The binder covers two neighbouring patches on a UPF0033 domain-containing protein from unclassified Pelagibacteraceae. One is a loop bearing a tyrosine and a glutamate, which runs into a helix of aliphatic residues and lysines. The other is a charged loop followed by a largely polar helix.

Target sequence: MKKKEIKHLDTKGYECPIPVLKTKKYIKNLEKNSIIHIESDDKLSEYDFKNFCNENNYNLLSVNKINNIIHIKIKI

Starting antibody Fv: VH: EVQLVQSGAEVKKPGASVKVSCKASGYTFTTHIIHWVRQAPGQGLEWIGGINPEDGLTVYRRKFQGRVTMTADTSTSTVYMELSSLRSEDTAVYYCARSIKKIPFAVWGQGTLVTVSS VL: DVQVTQSPSSLSASVGDRVTITCRSSQSLSLFGGIFINSWYLHKPGKAPQLLIYEDSTRASGVPDRFSGSGSGTDFTLTISSLQPEDFATYYCMQKGAATITFGQGTKVEIK

Predicted complex (target, then binder):
């Protein structure tokens, strides 16, 4: 069984809702069950990604805030 | 110096479309979101939507979904807002405004009057 | 849609007065809750709006220290500690949630 590579998307510097919109575009080319690690520095991103995952039935795996950067992992 | 310069006033009939331009200078055009805000006579400010010029991603207020299209031309550092199926209540001054990360609507264009009348 | 209400809708004041304007959003639209980030703008007829305060309490560059912003969540306040002749204008709050941007209806500050 091949281990899935975690895909990384840097959205630092963008205000909401742009990080979610960039993630949505990025996801179009990914396989189901892919894990994506998103970085954002907009404090609204946590809430934006929670809504995004709920609306699309994606799994929000984690939200970690480190040094004013929000690290979001989702499974699609 | 950061500047946003908009196209001139427009007079339109109901049912027509209008396309307003906003030319940016004094910064790297693709690094900041451009928003559109309007003010009808005697009314407050109303957000319409915004565009990320880097990749053309847009967000529109639900009220305008289906009637508004925003585009960007990076070769001329210009964004456009097109509003279709115009009605008299669309008469307003339309502003473009630049957001910098965490500093929303830091710089505004001079405004464009759009008049919709029979 | 979020409704944003400013109080008062208008006021009359004299130069030197302390002015307080409040801004309240009706509720979050998000099922998971959320917060709003507030900004304040000054608008004079025939001119584009001018940013005064962003991120609730941070003054924009070049804005005098008589302007201050406070509050959090859904309730925000703009205070002008000593009104100057150039401060007679209409003031708008703008509240940004994750998916929404909404302006208040405005507060007109007139000379008494």
């Amino acid at each position: 069984m091949k281990k899935k590579e975690i895909k990384h998307l840097d959205t630092k510097g963008y205000e909401c809702p742009i990080p979610v919109l960039k993630t949505k575009k990025y996801i179009k080319n990914l396989e189901k069950n892919s894990i994506i690690h998103i970085e954002s520095d907009d404090k609204l991103s946590e809430y934006d990604f929670k809504n995004f995952c709920n609306e699309n039935n994606y799994n929000l795996l984690s939200v970690n805030k480190i040094n004013n950067i929000i690290h979001i992992k989702i499974k699609i | 110096e950061v500047q946003l310069v908009q196209s001139g006033a427009e007079v339109k009939k109901p049912g027509a479309s209008v396309k307003v331009s906003c030319k940016a200078s004094g910064y790297t055009f693709t690094t900041h979101i451009i928003h559109w805000v309007r003010q009808a006579p005697g009314q407050g400010l109303e957000w319409i939507g915004g565009i990320n010029p880097e990749d053309g991603l847009t967000v529109y207020r639900r009220k305008f979904q289906g009637r508004v299209t925003m585009t960007a031309d990076t070769s001329t550092s210009t964004v456009y807002m097109e509003l279709s199926s115009l009605r008299s209540e669309d008469t307003a001054v339309y502003y473009c405004a630049r957001s910098i990360k965490k500093i929303p609507f830091a710089v505004w264009g001079q405004g464009t009057l759009v008049t919709v009348s029979s | 849609d979020v409704q944003v209400t400013q109080s008062p809708s208008s006021l009359s004041a004299s130069v030197g007065d302390r002015v307080t304007i409040t801004c309240r959003s009706s509720q979050s639209l998000s099922l998971f809750g959320g917060i709003f980030i507030n900004s304040w703008y000054l608008h004079k007829p025939g001119k584009a709006p001018q940013l005064l305060i962003y991120e609730d309490s941070t003054r924009a560059s070049g804005v005098p220290d008589r302007f201050s912003g406070s509050g959090s969540g859904t309730d925000f306040t703009l205070t002008i500690s000593s009104l100057q002749p150039e401060d007679f204008a209409t003031y708008y709050c703008m509240q940004k949630g994750a998916a929404t941007i909404t302006f208040g209806q405005g507060t007109k500050v007139e000379i008494k």

All structures and binding effects here come from computed models of the complex, not from measurement. Numbering is sequential along each chain, and residues without a VH or VL label are the target's. Each step mutates the incumbent, the best design so far.

Step 1 combines VH I33L with VL S30L/F32Y. VH Ile33 rests on Glu15 and Ile18, VL Phe32 lies against Lys50, Asn51 and Asn54, and VL Ser30 has no stable contact. Predicted affinity is essentially unchanged, and the starting design stays. VH Leu33 keeps only Ile18, VL Tyr32 lets go of Asn54 and VL Leu30 finds no partner, so the lost contacts may be minor ones.

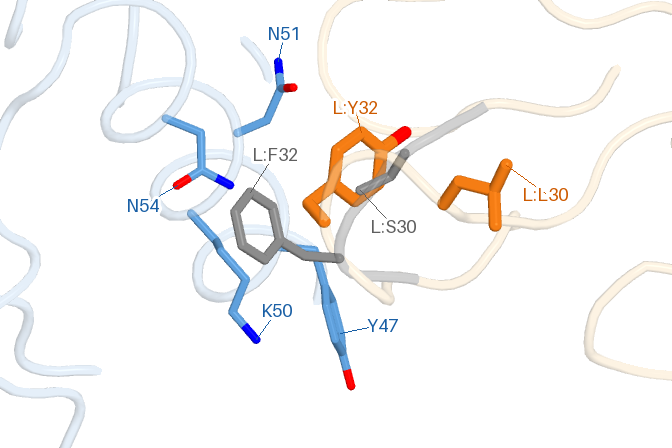
VL S30L/F32Y with Tyr47, Lys50, Asn51 and Asn54, showing old side chains in gray, new ones in orange and target residues in blue. The close-ups each come from a single predicted structure, whose polar contacts are dashed; the text follows the consensus of the predictions, so the two can differ.

Step 2 pairs VH L57I with VL S30L. Of the old residues, only VH Leu57 engages the target, at Leu21 and Lys22. The pair is predicted to be harmless but is not adopted. VH Ile57 covers the same residues, suggesting that either aliphatic shape fits. Nearby, VH Asn52 gains Tyr14 while VH Glu54 loses its salt bridge to Lys22.

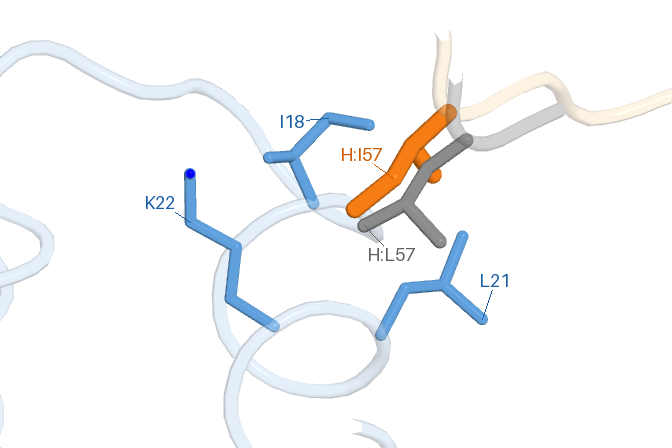
VH L57I with Ile18, Leu21 and Lys22.

Step 3 makes VH S99R and VL L31N, where VH Ser99 only grazes Glu15 and VL Leu31 has no lasting contact. Predicted affinity increases, and this becomes the incumbent. VH Arg99 lies along Glu15 and hydrogen-bonds to the Gly13 backbone, while VL Asn31 has no steady partner in this model. A long cation beside an acidic residue is the likelier cause, though this step does not separate the mutations.

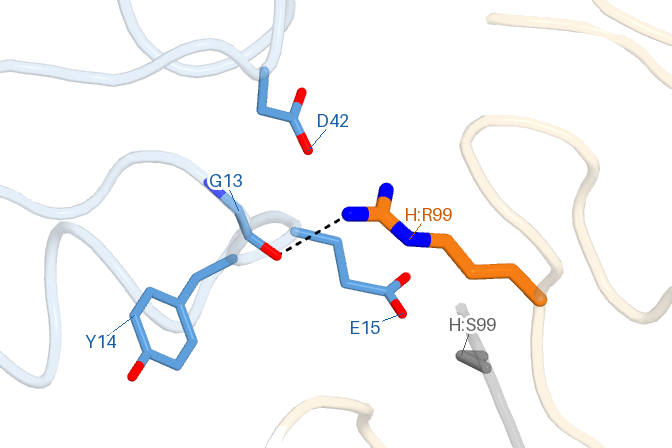
VH S99R with Gly13, Tyr14, Glu15 and Asp42.

In step 4, VH R99T replaces that arginine, alongside VL F32W/G33F. VL Phe32 currently touches Asn51, and VL Gly33 brushes Tyr47. The variant underperforms in silico. VH Thr99 hydrogen-bonds to Glu15 but misses Gly13. VL Phe33 engages Lys50 and Asn51, yet VL Trp32 makes little contact and VL Ile35 loses Leu44. Either the lost backbone bond or the bulkier VL loop could be responsible.

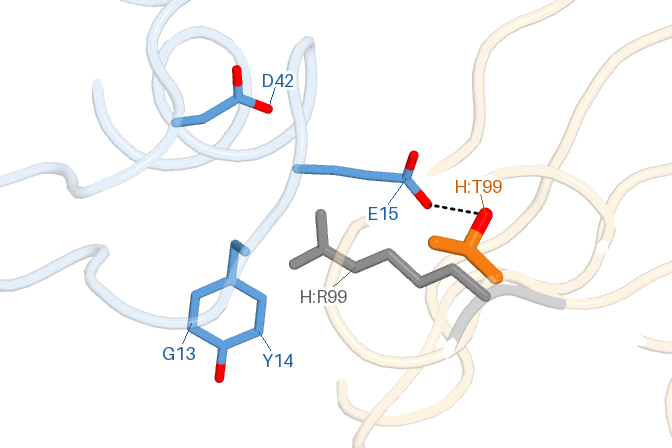
VH R99T with Gly13, Tyr14, Glu15 and Asp42.

Step 5 is VH I33M alone, at the isoleucine resting on Glu15 and Ile18. It outperforms the incumbent in silico and is carried forward. Methionine touches the same residues, so the contacts do not explain the gain; its flexible chain may simply fit better.

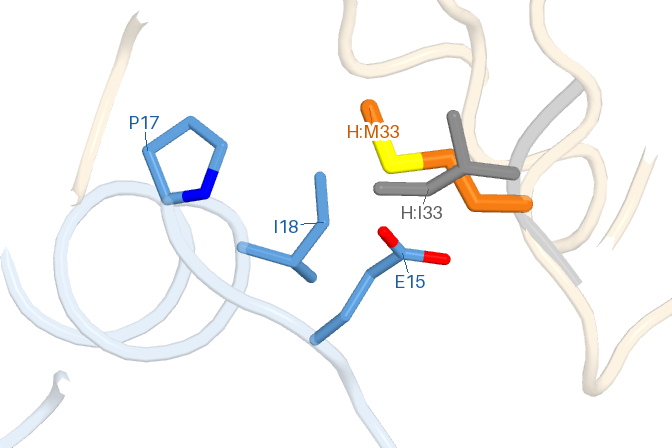
VH I33M with Glu15, Pro17 and Ile18.

Step 6 introduces VH L57Q and VL A98S. VH Leu57 covers Leu21 and Lys22, and VL Ala98 sits against Asp48. Predicted affinity decreases. VL Ser98 keeps its contact, but VH Gln57 loses Lys22 and VH Asn52 slips off Tyr14. Since isoleucine is tolerated at VH 57, this stretch of helix probably prefers a nonpolar partner.

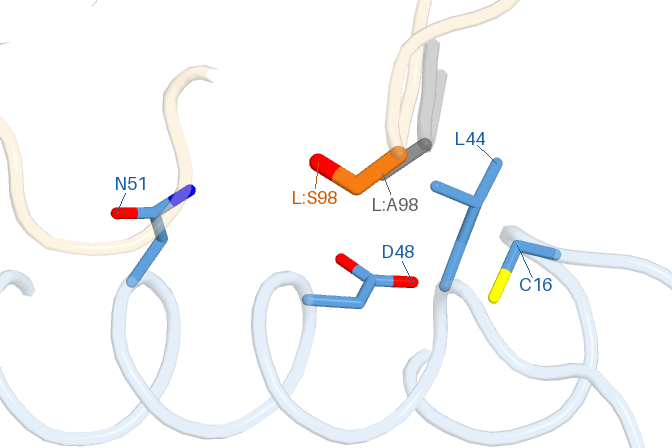
VL A98S with Cys16, Leu44, Asp48 and Asn51.

Step 7 tries VH N52T with VL I37M. VH Asn52 lies against Tyr14 and Ile18, and VL Ile37 against Lys43 and Leu44. The combination is predicted to be very harmful. VH Thr52 loses Tyr14, VL Met37 trades Lys43 for Tyr47, and the binder shifts, pulling VH Met33 and VH His35 off Glu15. The disturbed hold on that loop probably explains the drop, but either mutation could trigger it.

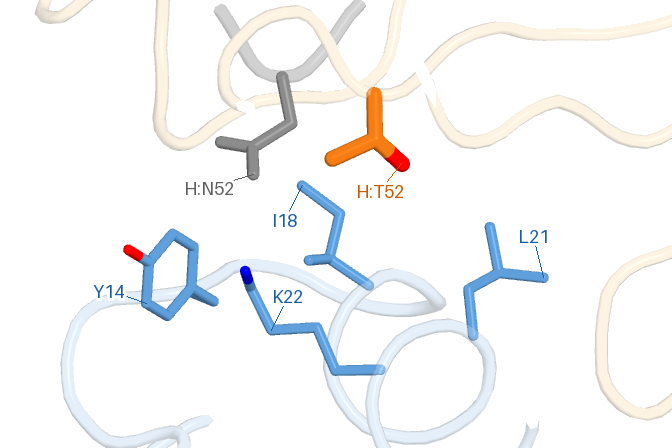
VH N52T with Tyr14, Ile18, Leu21 and Lys22.

Step 8, VL I35M, changes an isoleucine that leans on Leu44 and Tyr47. Predicted affinity holds level, and the incumbent stays. Methionine meets the same pair, so this hydrophobic patch seems to accept either shape.

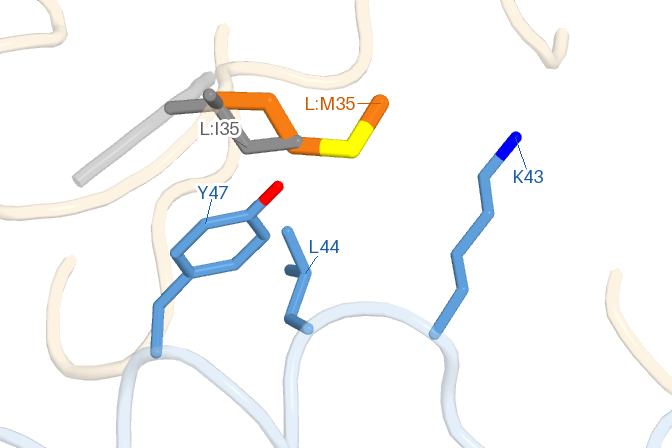
VL I35M with Lys43, Leu44 and Tyr47.

Step 9 combines VH K101L with VL F32G/I35M. Here VH Lys101 has no stable contact, VL Phe32 touches Asn54, and VL Ile35 covers Leu44 and Tyr47. The design underperforms in silico. VH Leu101 settles against Glu15, Asp41 and Asp42, and VL Met35 adds Lys43, but VL Gly32 loses contact and VH Arg99 releases Gly13. Since VL I35M alone is neutral, suspicion falls on the other two mutations.

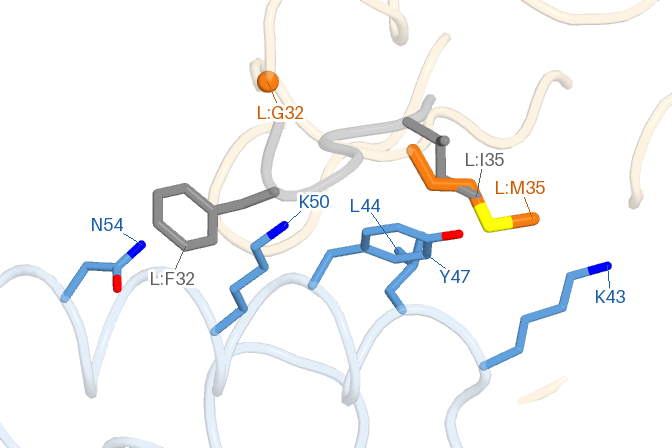
VL F32G/I35M with Lys43, Leu44, Tyr47, Lys50 and Asn54.

Step 10 brings in VH N52E and VL G34R/A99D. VH Asn52 rests on Tyr14 and Ile18, while VL Gly34 and VL Ala99 just brush Tyr47 and Pro17, respectively. The set is predicted to be helpful and gives a new incumbent. VH Glu52 keeps the packing and adds a salt bridge to Lys22, and VH Asp55 gains one to Lys25. VL Asp99 sits against Pro17, while VL Arg34 has no steady partner. Charge pairing and closer packing may both contribute, with no single mutation isolated.

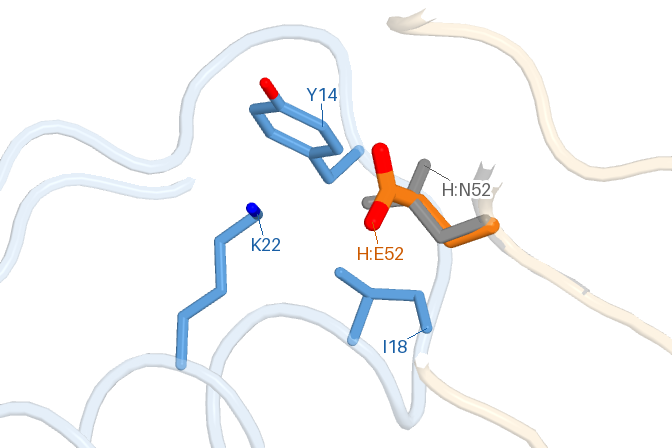
VH N52E with Tyr14, Ile18 and Lys22.

Step 11, VH E52D, shortens the side chain that meets Tyr14, Ile18 and Lys22. Predicted affinity decreases sharply. Aspartate only skims Tyr14 and Ile18 and forms no salt bridge, and VH Met33 and VH His35 lose Glu15. The same charge evidently cannot make up for the shorter reach.

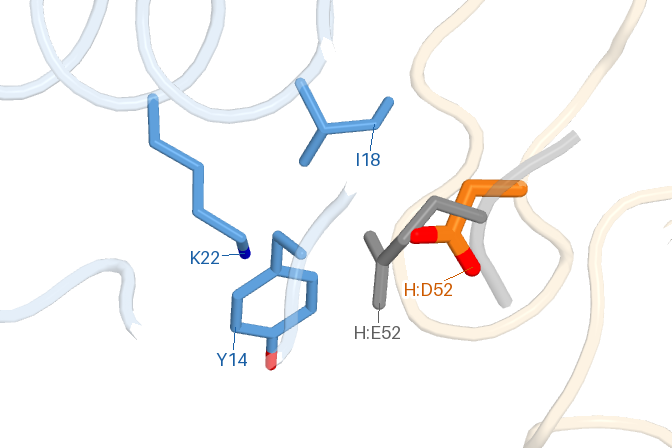
VH E52D with Tyr14, Ile18 and Lys22.

Step 12 is VH R99M, at the arginine that bonds to the Gly13 backbone and now also forms a salt bridge with Glu15. The variant underperforms by a wide margin in silico. Methionine still touches Glu15 but makes neither polar interaction, and VH His35 and VL Lys96 lose their bonds to Glu15 too. Arginine appears to hold together a polar network that packing alone cannot sustain.

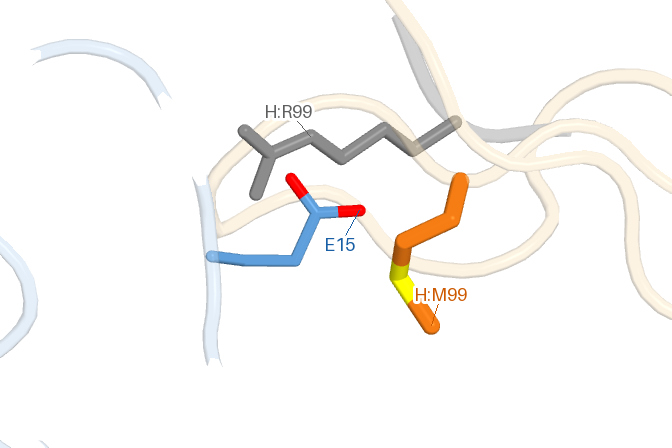
VH R99M with Glu15, the old binder laid onto the new pose.

Step 13 joins VH T31E/K102R to VL E55W. VH Thr31 touches Tyr14, VH Lys102 bonds to the backbone and carboxylate of Asp41, and VL Glu55 pairs with Lys43. Together the mutations are predicted to be strongly harmful. VH Arg102 preserves the Asp41 bonds, but VH Glu31 only grazes Gly13 and Tyr14, VL Trp55 gives up Lys43, and VL Lys96 loses its bridge to Glu15. The conservative lysine-to-arginine swap seems the least likely cause.

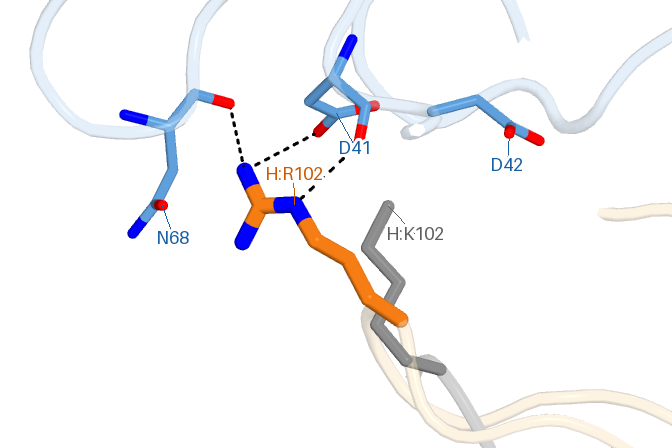
VH K102R with Asp41, Asp42 and Asn68.

Step 14 makes VH E52D/R99S and VL F32G. VH Glu52 meets Tyr14, Ile18 and Lys22, VH Arg99 holds Gly13 and Glu15, and VL Phe32 spans Lys50, Asn51 and Asn54. A large decrease in predicted affinity follows. VH Asp52 keeps the Lys22 bridge but loses Tyr14, VH Ser99 offers Glu15 only a hydrogen bond, and VL Gly32 has no stable contact. Both VH positions are sensitive on their own, so the damage is probably shared.

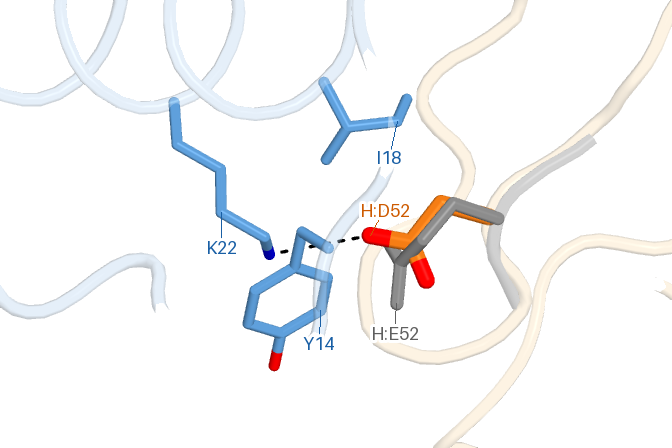
VH E52D with Tyr14, Ile18 and Lys22.

Step 15, VL K96S, replaces a lysine that pairs with Glu15 and hydrogen-bonds to the Cys16 backbone. It underperforms severely in silico. Serine merely brushes Asn51, and the binder moves, taking VH Met33 and VH His35 off Glu15 and VH Glu52 off Tyr14. The lysine likely helps fix the orientation of the whole Fv.

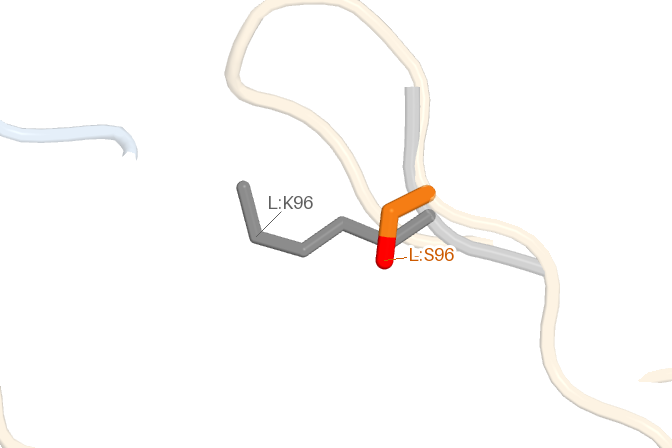
VL K96S, the old binder laid onto the new pose, with no target residue near enough to draw.

Step 16 tests VH E52L at the glutamate contacting Tyr14, Ile18 and Lys22. The mutation is predicted to be harmless, and the incumbent remains. Leucine keeps Tyr14 and Ile18 without the salt bridge. Set beside the aspartate result, this suggests that packing matters more here than charge.

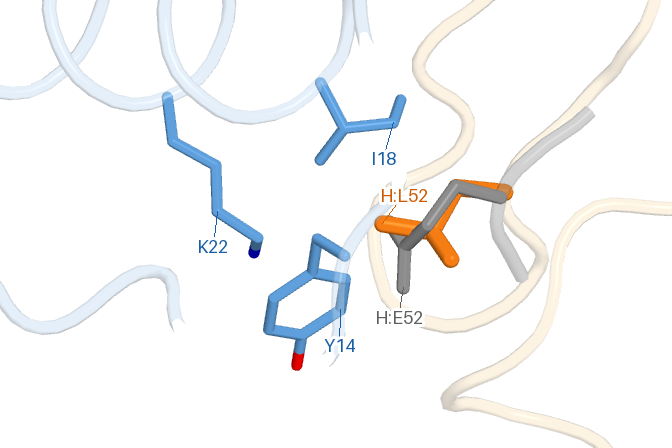
VH E52L with Tyr14, Ile18 and Lys22.

Step 17, VH E52W/D55E, changes that same glutamate and the aspartate that pairs with Lys22 and Lys25. Predicted affinity decreases steeply. VH Trp52 covers Tyr14, Ile18 and Lys22, but VH Glu55 keeps only Lys25, VH Glu54 loses its Lys22 bridge, and VH Leu57 leaves Ile18 and Lys22. The indole may crowd its neighbours, although the longer acid could also be at fault.

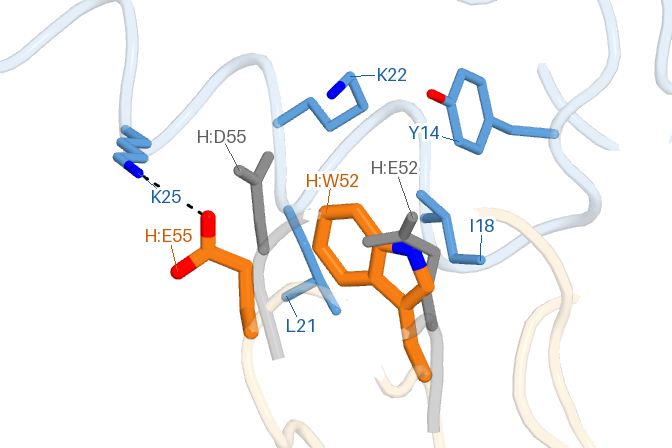
VH E52W/D55E with Tyr14, Ile18, Leu21, Lys22 and Lys25.

The best design is the incumbent from step 10, carrying VH I33M/N52E/S99R and VL L31N/G34R/A99D. It far outperforms the start in silico, though its interface is predicted with only moderate confidence.

Final sequence: VH: EVQLVQSGAEVKKPGASVKVSCKASGYTFTTHMIHWVRQAPGQGLEWIGGIEPEDGLTVYRRKFQGRVTMTADTSTSTVYMELSSLRSEDTAVYYCARRIKKIPFAVWGQGTLVTVSS VL: DVQVTQSPSSLSASVGDRVTITCRSSQSLSNFGRIFINSWYLHKPGKAPQLLIYEDSTRASGVPDRFSGSGSGTDFTLTISSLQPEDFATYYCMQKGADTITFGQGTKVEIK

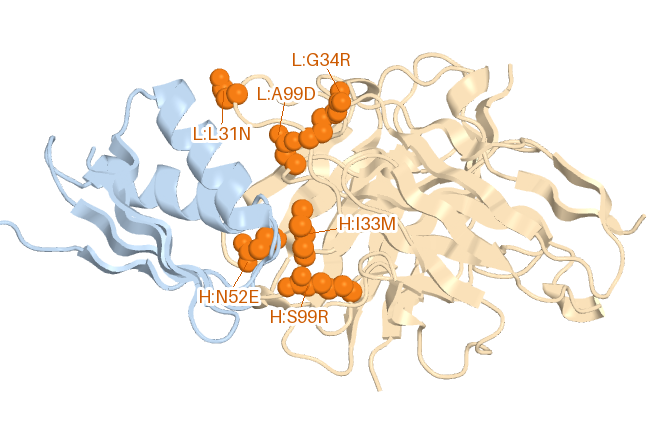
The final complex, with the target in pale blue, the binder in pale orange and the side chains that differ from the start as orange spheres.

Above all, the predictions favor a polar grip on the loop from Gly13 to Cys16. VH Arg99 and VL Lys96 each pair with Glu15 and bond to the loop's backbone, supported by a hydrogen bond from VH His35 and packing from VH Met33. VH 52 is best served by a medium-sized side chain, glutamate or leucine, that reaches both Tyr14 and Ile18. Along the adjoining helix, the favored models keep an aliphatic residue at VH 57 and acids at VH 54 and VH 55 facing the lysines.

On the second patch, VL 35 accepts isoleucine or methionine. The best model also has VL Asn31 and VL Phe32 on Asn51 and Asn54, VH Lys102 on Asp41 and VL Glu55 on Lys43, though none of these is tested alone. The predictions argue most clearly against removing either cation from Glu15 or putting aspartate at VH 52. On the weaker evidence of combined mutations, they also disfavor threonine or tryptophan at VH 52, glutamine at VH 57 and glycine at VL 32.